Editing a nanobody against a winged helix-turn-helix regulator

The target was a winged helix-turn-helix transcriptional regulator from unclassified Candidatus Saccharibacteria, possibly just one domain of it.

Target sequence: MKDTLDNNIHWQAMTLFTHLKHDLVKFAEQHNLNLSQLQALLSLEPNHPIPMNRLSCMVGCDASYITGVVDKLLALQLITRQESEHDRRIKTIELTEAGVQFREHLIRALSDFSNDYFSAVISSKDTSPTLLDLMNEVAITRQNKLT

Starting nanobody, numbered sequentially along the chain: QVQLVESGGGLVQAGDSLRLSCAASGRLSSDAAMAWFRQAPGKEREFVAAIRWSDGDTYYADSVRGRFTISKDNAKNTVNLRMNSLKSEDTAIYYCAAQQFFIEALIGNKLLYAYWGQGTQVTVSS

Structure prediction before any mutation:
Amino acid sequence: MKDTLDNNIHWQAMTLFTHLKHDLVKFAEQHNLNLSQLQALLSLEPNHPIPMNRLSCMVGCDASYITGVVDKLLALQLITRQESEHDRRIKTIELTEAGVQFREHLIRALSDFSNDYFSAVISSKDTSPTLLDLMNEVAITRQNKLT
Amino acid sequence: QVQLVESGGGLVQAGDSLRLSCAASGRLSSDAAMAWFRQAPGKEREFVAAIRWSDGDTYYADSVRGRFTISKDNAKNTVNLRMNSLKSEDTAIYYCAAQQFFIEALIGNKLLYAYWGQGTQVTVSS
Repeated sequence: MKDTLDNNIHWQAMTLFTHLKHDLVKFAEQHNLNLSQLQALLSLEPNHPIPMNRLSCMVGCDASYITGVVDKLLALQLITRQESEHDRRIKTIELTEAGVQFREHLIRALSDFSNDYFSAVISSKDTSPTLLDLMNEVAITRQNKLT
Repeated sequence: QVQLVESGGGLVQAGDSLRLSCAASGRLSSDAAMAWFRQAPGKEREFVAAIRWSDGDTYYADSVRGRFTISKDNAKNTVNLRMNSLKSEDTAIYYCAAQQFFIEALIGNKLLYAYWGQGTQVTVSS
């Protein structure tokens, strides 16, 4: 038989990622965040200030967009922004105590979201190692394309 | 998804009491809080009172402490605001709000509330 889109693994993978992104956007909205703001909070580690340009790289957005993300998180009082002690031109971002608590909640809620979303896949023990292998291969491939 | 519907607003005289109710549809987490905010004409929306869903702990703005009482009814998934000794300064649109994760230090930060009702008018005449 001819190729169909339903049997094409590349199309199926793109469809899965499209639906997952859509549902992750909805997850972020339940916490009054957009997806980039969610990614920024999850990328910040407790007690580990980082330069603002480092955060931009971790979220995968340009410097002008990350300013808006940071401004929202500042208004939420989940982060602080300070000048670096070594170079006053560099701004550093750090989680507040409330930000740490909120981040821990997001991690727990994301785990619940993932369980609900992938329940059929998670309950099949034959597929769980294969999914991790696929995720690792995609991450390696993407990193190679960025060089 | 959570939807919030307020009721109980109206016109009253200074010194009167009034009871607002807010019905929530949808699921609130055990870490959630429900709150009342209010907005007077020409002013920003301000925090009035909140209740933590898990244990019923209550929080009040200084301007209403001792006059207003927030309570919840778990069976009906509702939150009530009993407003006593009303003053003309209490005139506002009152909004019910909810957030899925309570942080006590930030209970009054409206930006953490993802869900909002349409509001109910309370008018206190002198």

Every structure and every effect on binding here came from computation, so each is a plausible guess and none is a measurement.

1. The first variant combined F101L and L111N, both in the binder's CDR3 loop. F101 had rested against Q101, F102 and H105 on a target helix. L111 had touched the target's A75 and L76, while its backbone hydrogen-bonded to the target's N32. The pair was predicted to impair binding, and the starting design remained the parent sequence. The variant could not be placed reliably on the target. Losing an aromatic ring and a greasy side chain may have weakened both patches, though either edit could have been responsible.

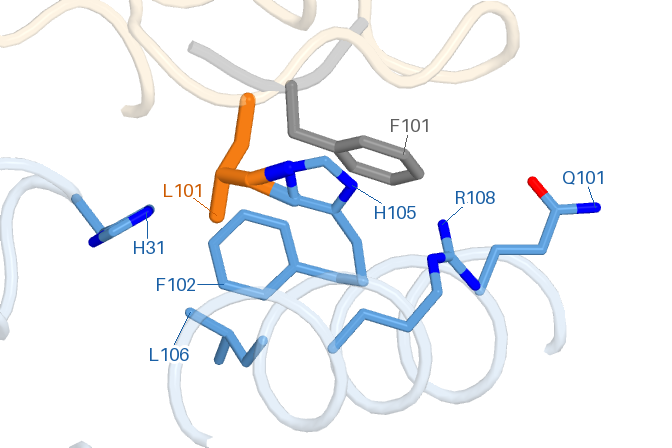
F101L is shown near target Q101, F102 and H105, with the old side chain in gray, the new one in orange and target residues in blue. These views use one predicted model apiece and draw its polar contacts as dashes; the text counts only contacts that most of the models share.

2. Next came L106F with N109E, again in CDR3. The binder's L106 had lain against target Q77 and A98, and its N109 had hydrogen-bonded to Q77 and to the backbone of A75 and L76. This variant came out behind in the prediction and was dropped. Its position on the target was uncertain. An asparagine amide can donate hydrogen bonds to backbone carbonyls, which a charged glutamate cannot do, and the phenylalanine may also have been too bulky.

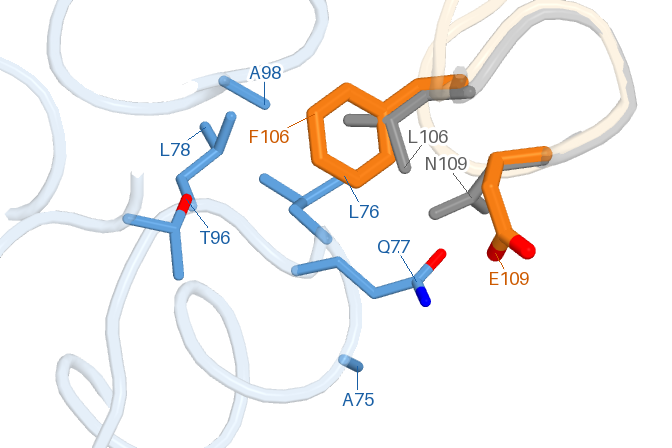
L106F and N109E are overlaid on the parent's pose, near target A75, L76, Q77 and A98.

3. This variant carried Q100E and L112Y. In the binder's CDR3, Q100 had only grazed target Q30, H31 and H105, while L112 had sat against target L76 and F102. Predicted affinity increased greatly, and both edits entered the parent sequence. E100 made no lasting contact, and Y112 touched F102 but no longer L76. Nearby, the binder's I103 took over the contact with target Q101 from F101, and N109 lost its hydrogen bond to the L76 backbone. A tyrosine ring may have suited the aromatic F102 better than leucine did, but the credit belonged to the pair.

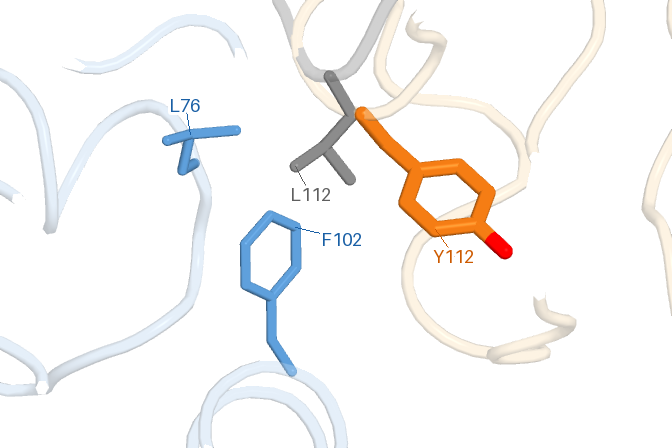
L112Y is shown with target L76 and F102.

4. Now take L106Y together with L111H. These binder leucines had covered neighboring spots on the target, L106 at Q77 and A98, and L111 at A75 and L76 with its backbone bonded to N32. The edits were computed to be strongly unfavorable, so the parent sequence stood. No dependable binding arrangement emerged. Both edits put a stiffer, more polar ring in place of a leucine, and one or both may have fitted poorly.

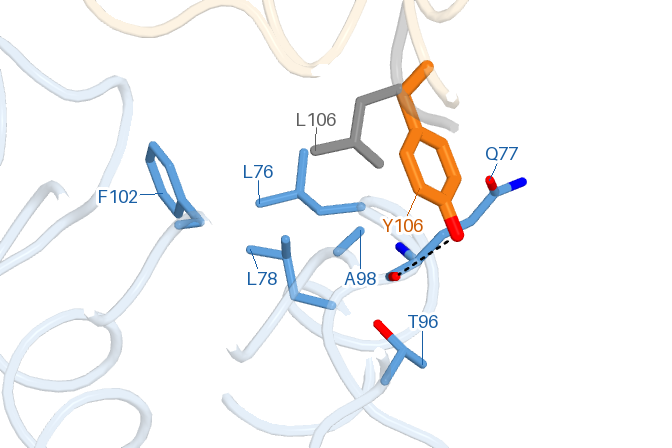
L106Y is shown among target L76, Q77, L78 and A98.

5. L106Y appeared again, this time with A105N. The binder's A105 had just brushed target Q77 and A98, the same residues that L106 leaned on. The combination was predicted to diminish binding sharply and was not kept. Again the nanobody had no well-defined place on the target. Every variant with an aromatic residue at 106 had now fallen behind, which suggested limited room there, although each had carried a second edit.

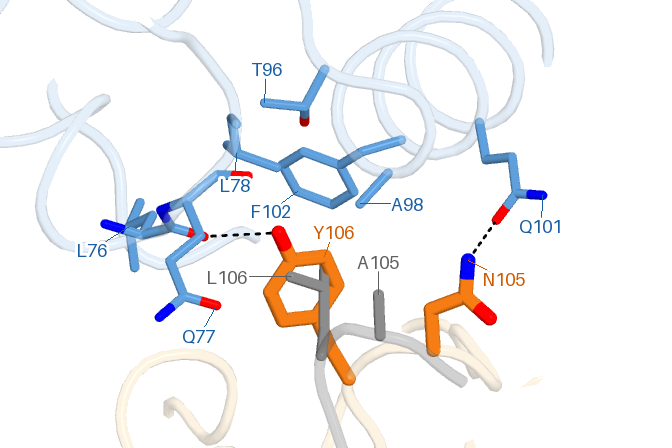
L106Y and A105N are shown near target Q77, A98 and F102.

6. The next pair was L111T and Y112S, side by side in CDR3. L111 had contacted target A75, L76 and N32, and Y112 had lain against target F102. Predicted affinity decreased steeply, leaving the parent sequence as it was. There was no trustworthy complex from which to read new contacts. Two short hydroxyl-bearing side chains probably could not cover the nonpolar surface that leucine and tyrosine had covered.

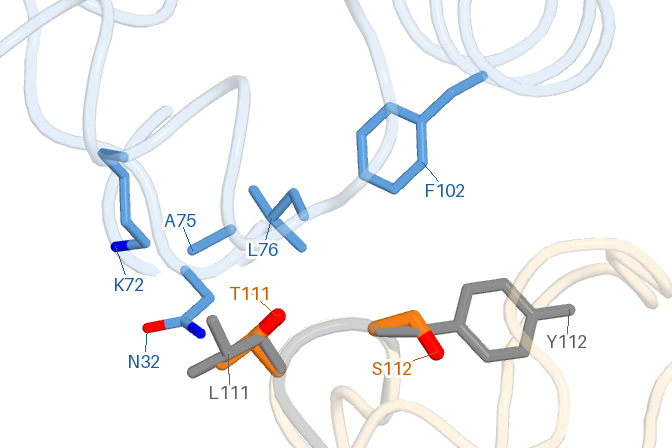
L111T and Y112S are overlaid on the parent's pose, near target N32, A75, L76 and F102.

7. Here was a single edit, L111K, at the binder leucine that touched target A75 and L76 and bonded through its backbone to N32. It came out far behind in the prediction and was set aside. The binding mode became unclear, and this time one edit alone was responsible. The target's K72 lay nearby, so repulsion between positive charges may have added to the cost of losing the leucine.

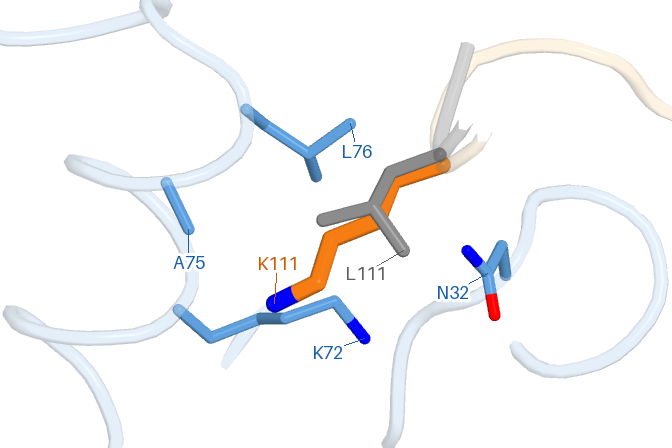
L111K is overlaid on the parent's pose, with target N32, K72, A75 and L76.

8. What about the opposite charge, L111E, together with F101L? In this parent sequence, the binder's F101 lay against target F102 and H105, and L111 still met A75, L76 and N32. The pair was predicted to impair binding severely, and neither edit was retained. No convincing placement was found. Leucine at 101 may have been a poor substitute for a flat ring beside two aromatic target residues, but its effect could not be separated from that of the glutamate.

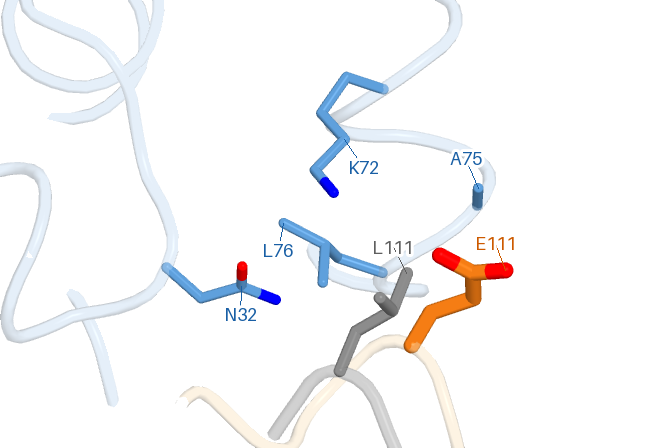
L111E is shown beside target N32, K72, A75 and L76.

9. A105S added a hydroxyl to the binder alanine that lightly touched target Q77 and A98. Predicted affinity was essentially unchanged, and the parent sequence kept its alanine. The serine made only a glancing contact with A98. Position 105 seemed to lie at the rim of the interface, where a small polar group cost little and gained little.

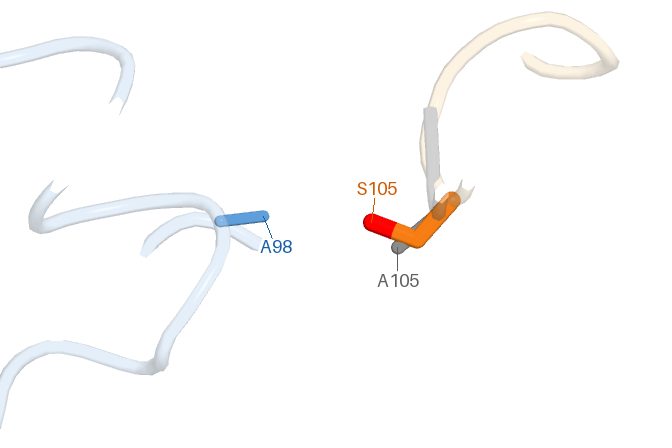
A105S is shown with target A98.

10. Y115Q changed a residue near the end of the binder's CDR3 that had no persistent contact with the target. This edit was predicted to boost binding, and it joined Q100E and L112Y in the parent sequence. The glutamine made no persistent contact either, so the contacts did not explain the gain. An indirect effect on the shape of the loop was one possibility.

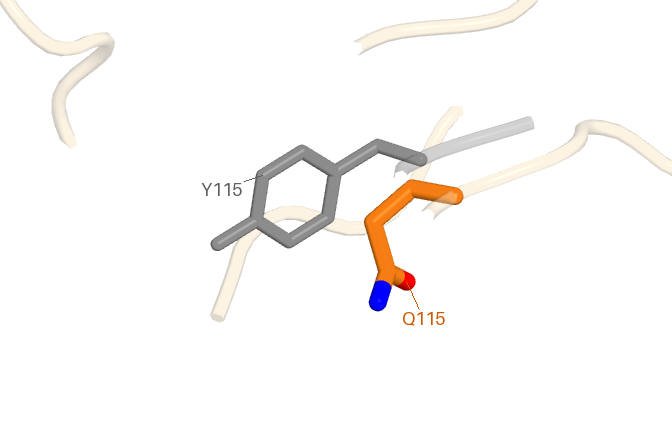
Y115Q is shown, with no target residue close enough to be drawn.

11. Then came L111E on its own, replacing the binder leucine that touched target A75 and L76 and made the backbone hydrogen bond to N32. It was computed to be unfavorable and was not adopted. The nanobody did keep a defined position, with E111 preserving the bond to N32 and the contact with L76, though not with A75. Glutamate may have covered this nonpolar patch less well in this setting. The milder loss than in variant 8 also hinted that F101L had done harm there, although the parent sequences differed.

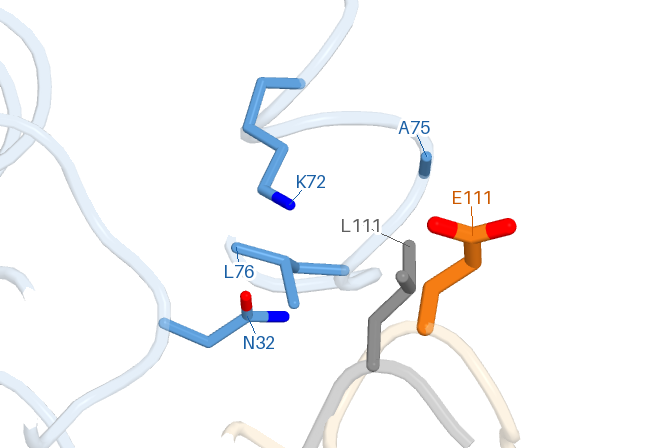
L111E is shown with target N32, K72, A75 and L76.

12. This variant paired A105S with I107V. The binder's A105 had skimmed target Q77 and A98, while I107, also in CDR3, had no regular contact with the target. The variant came out about level in the prediction, so the parent sequence stayed. S105 brushed A98, V107 remained out of steady contact, and the binder's Y112 lost its contact with target F102. Small changes at these peripheral positions appeared to be tolerated, and that particular Y112 contact was apparently not essential.

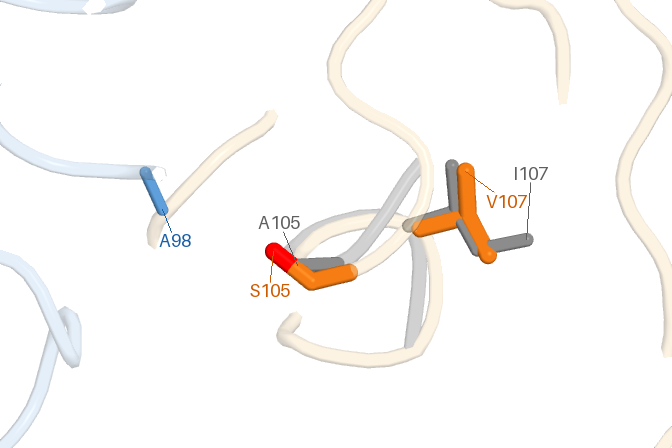
A105S and I107V are shown with target A98.

13. F101Y and I103Q both changed binder residues facing the same target helix. F101 had touched F102 and H105 there, and I103 had nestled against A98, Q101 and F102. Predicted affinity decreased dramatically, and the edits were discarded. The variant had no reliable position on the target. Both edits brought polar groups to a largely hydrophobic contact, and burying those groups without hydrogen-bond partners would likely have been costly.

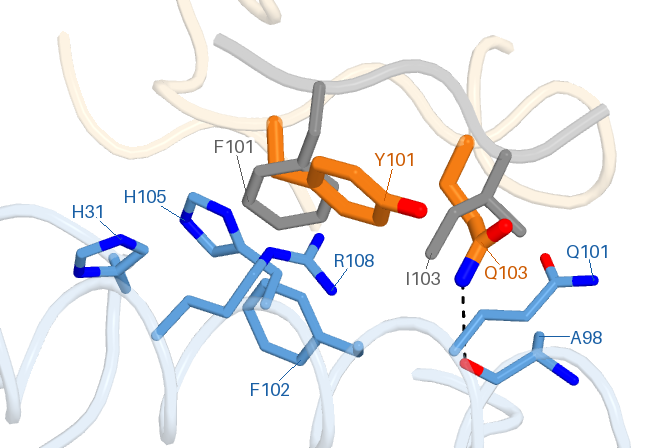
I103Q and F101Y are shown near target A98, Q101, F102 and H105.

14. Now consider A105S combined with L111E. The binder's A105 had been in faint contact with target Q77 and A98, and L111 had met A75 and L76 while bonding to N32. Together the edits were predicted to improve binding, and both passed into the parent sequence. S105 still grazed Q77 and A98, while E111 kept the backbone bond to N32 and touched A75 but not L76. Elsewhere, the binder's Q99 gained a hydrogen bond to the backbone of target H31 and contacts with H31 and F102, while N109 lost its hydrogen bond to Q77. Remember that A105S alone had been neutral in the prediction, in an earlier parent sequence, and L111E alone unfavorable. The pair may have let the loop settle differently and bring Q99 into play.

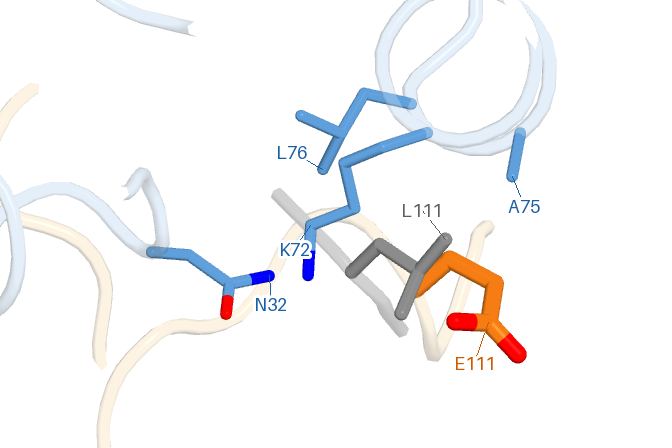
L111E is shown next to target N32, K72, A75 and L76.

15. Y112R put an arginine in place of the binder tyrosine that lay against target F102. The edit was predicted to diminish binding greatly, and the parent sequence kept Y112. The complex no longer had a clear arrangement. Leucine and tyrosine had both been accommodated here, so a flexible, charged side chain probably suited the nonpolar surface around F102 poorly.

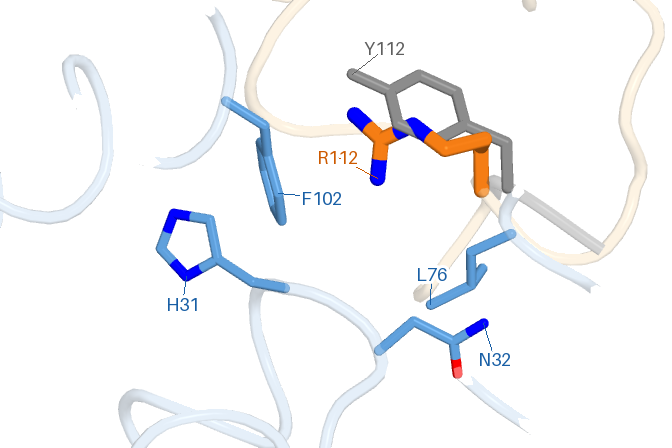
Y112R is shown with target H31, N32, L76 and F102.

The best design overall was variant 14, carrying Q100E, A105S, L111E, L112Y and Y115Q. It came out far ahead of the starting nanobody in the prediction, although its modelled interface was only moderately confident.

Final sequence: QVQLVESGGGLVQAGDSLRLSCAASGRLSSDAAMAWFRQAPGKEREFVAAIRWSDGDTYYADSVRGRFTISKDNAKNTVNLRMNSLKSEDTAIYYCAAQEFFIESLIGNKEYYAQWGQGTQVTVSS

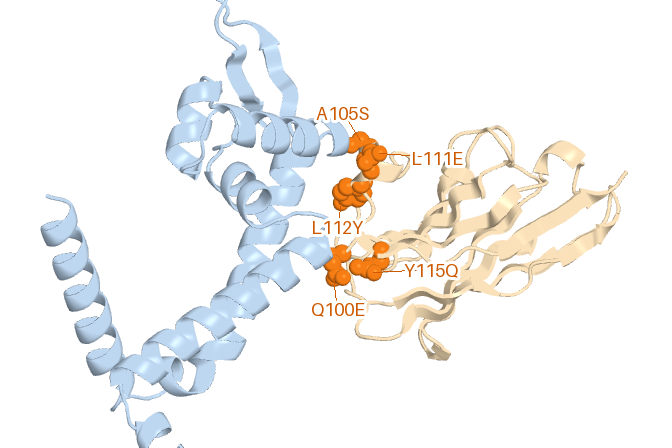
The final complex is shown with the target in pale blue, the binder in pale orange and the side chains that differ from the start as orange spheres.

So what did this target want from a binder? The predictions favored a CDR3 that covered the helix around target F102 with hydrophobic and aromatic side chains. Binder F101 met F102 and H105, I103 met A98, Q101 and F102, and Y112 also lay against F102. Beside them, a leucine at binder position 106 rested on target Q77 and A98.

Around that core, the predictions favored hydrogen bonds involving backbone atoms. The binder's amide-bearing Q99 and N109 bonded to the target backbone at H31 and A75, and the backbones of binder E111 and Y113 bonded to target N32. Binder E100 lay against target Q30 and H31, and the small A114 against H31 and N32. Position 111 suited leucine, with glutamate favored only alongside serine at 105, and glutamine was preferred to tyrosine at 115 without any steady contact.

The clearest things to avoid, by these predictions, were lysine at binder position 111 and arginine at 112, each tested alone. Replacing F101, making 103 polar, putting an aromatic ring at 106, an acid at 109 or a small polar residue at 112 also looked unfavorable, but those edits were only ever seen in pairs.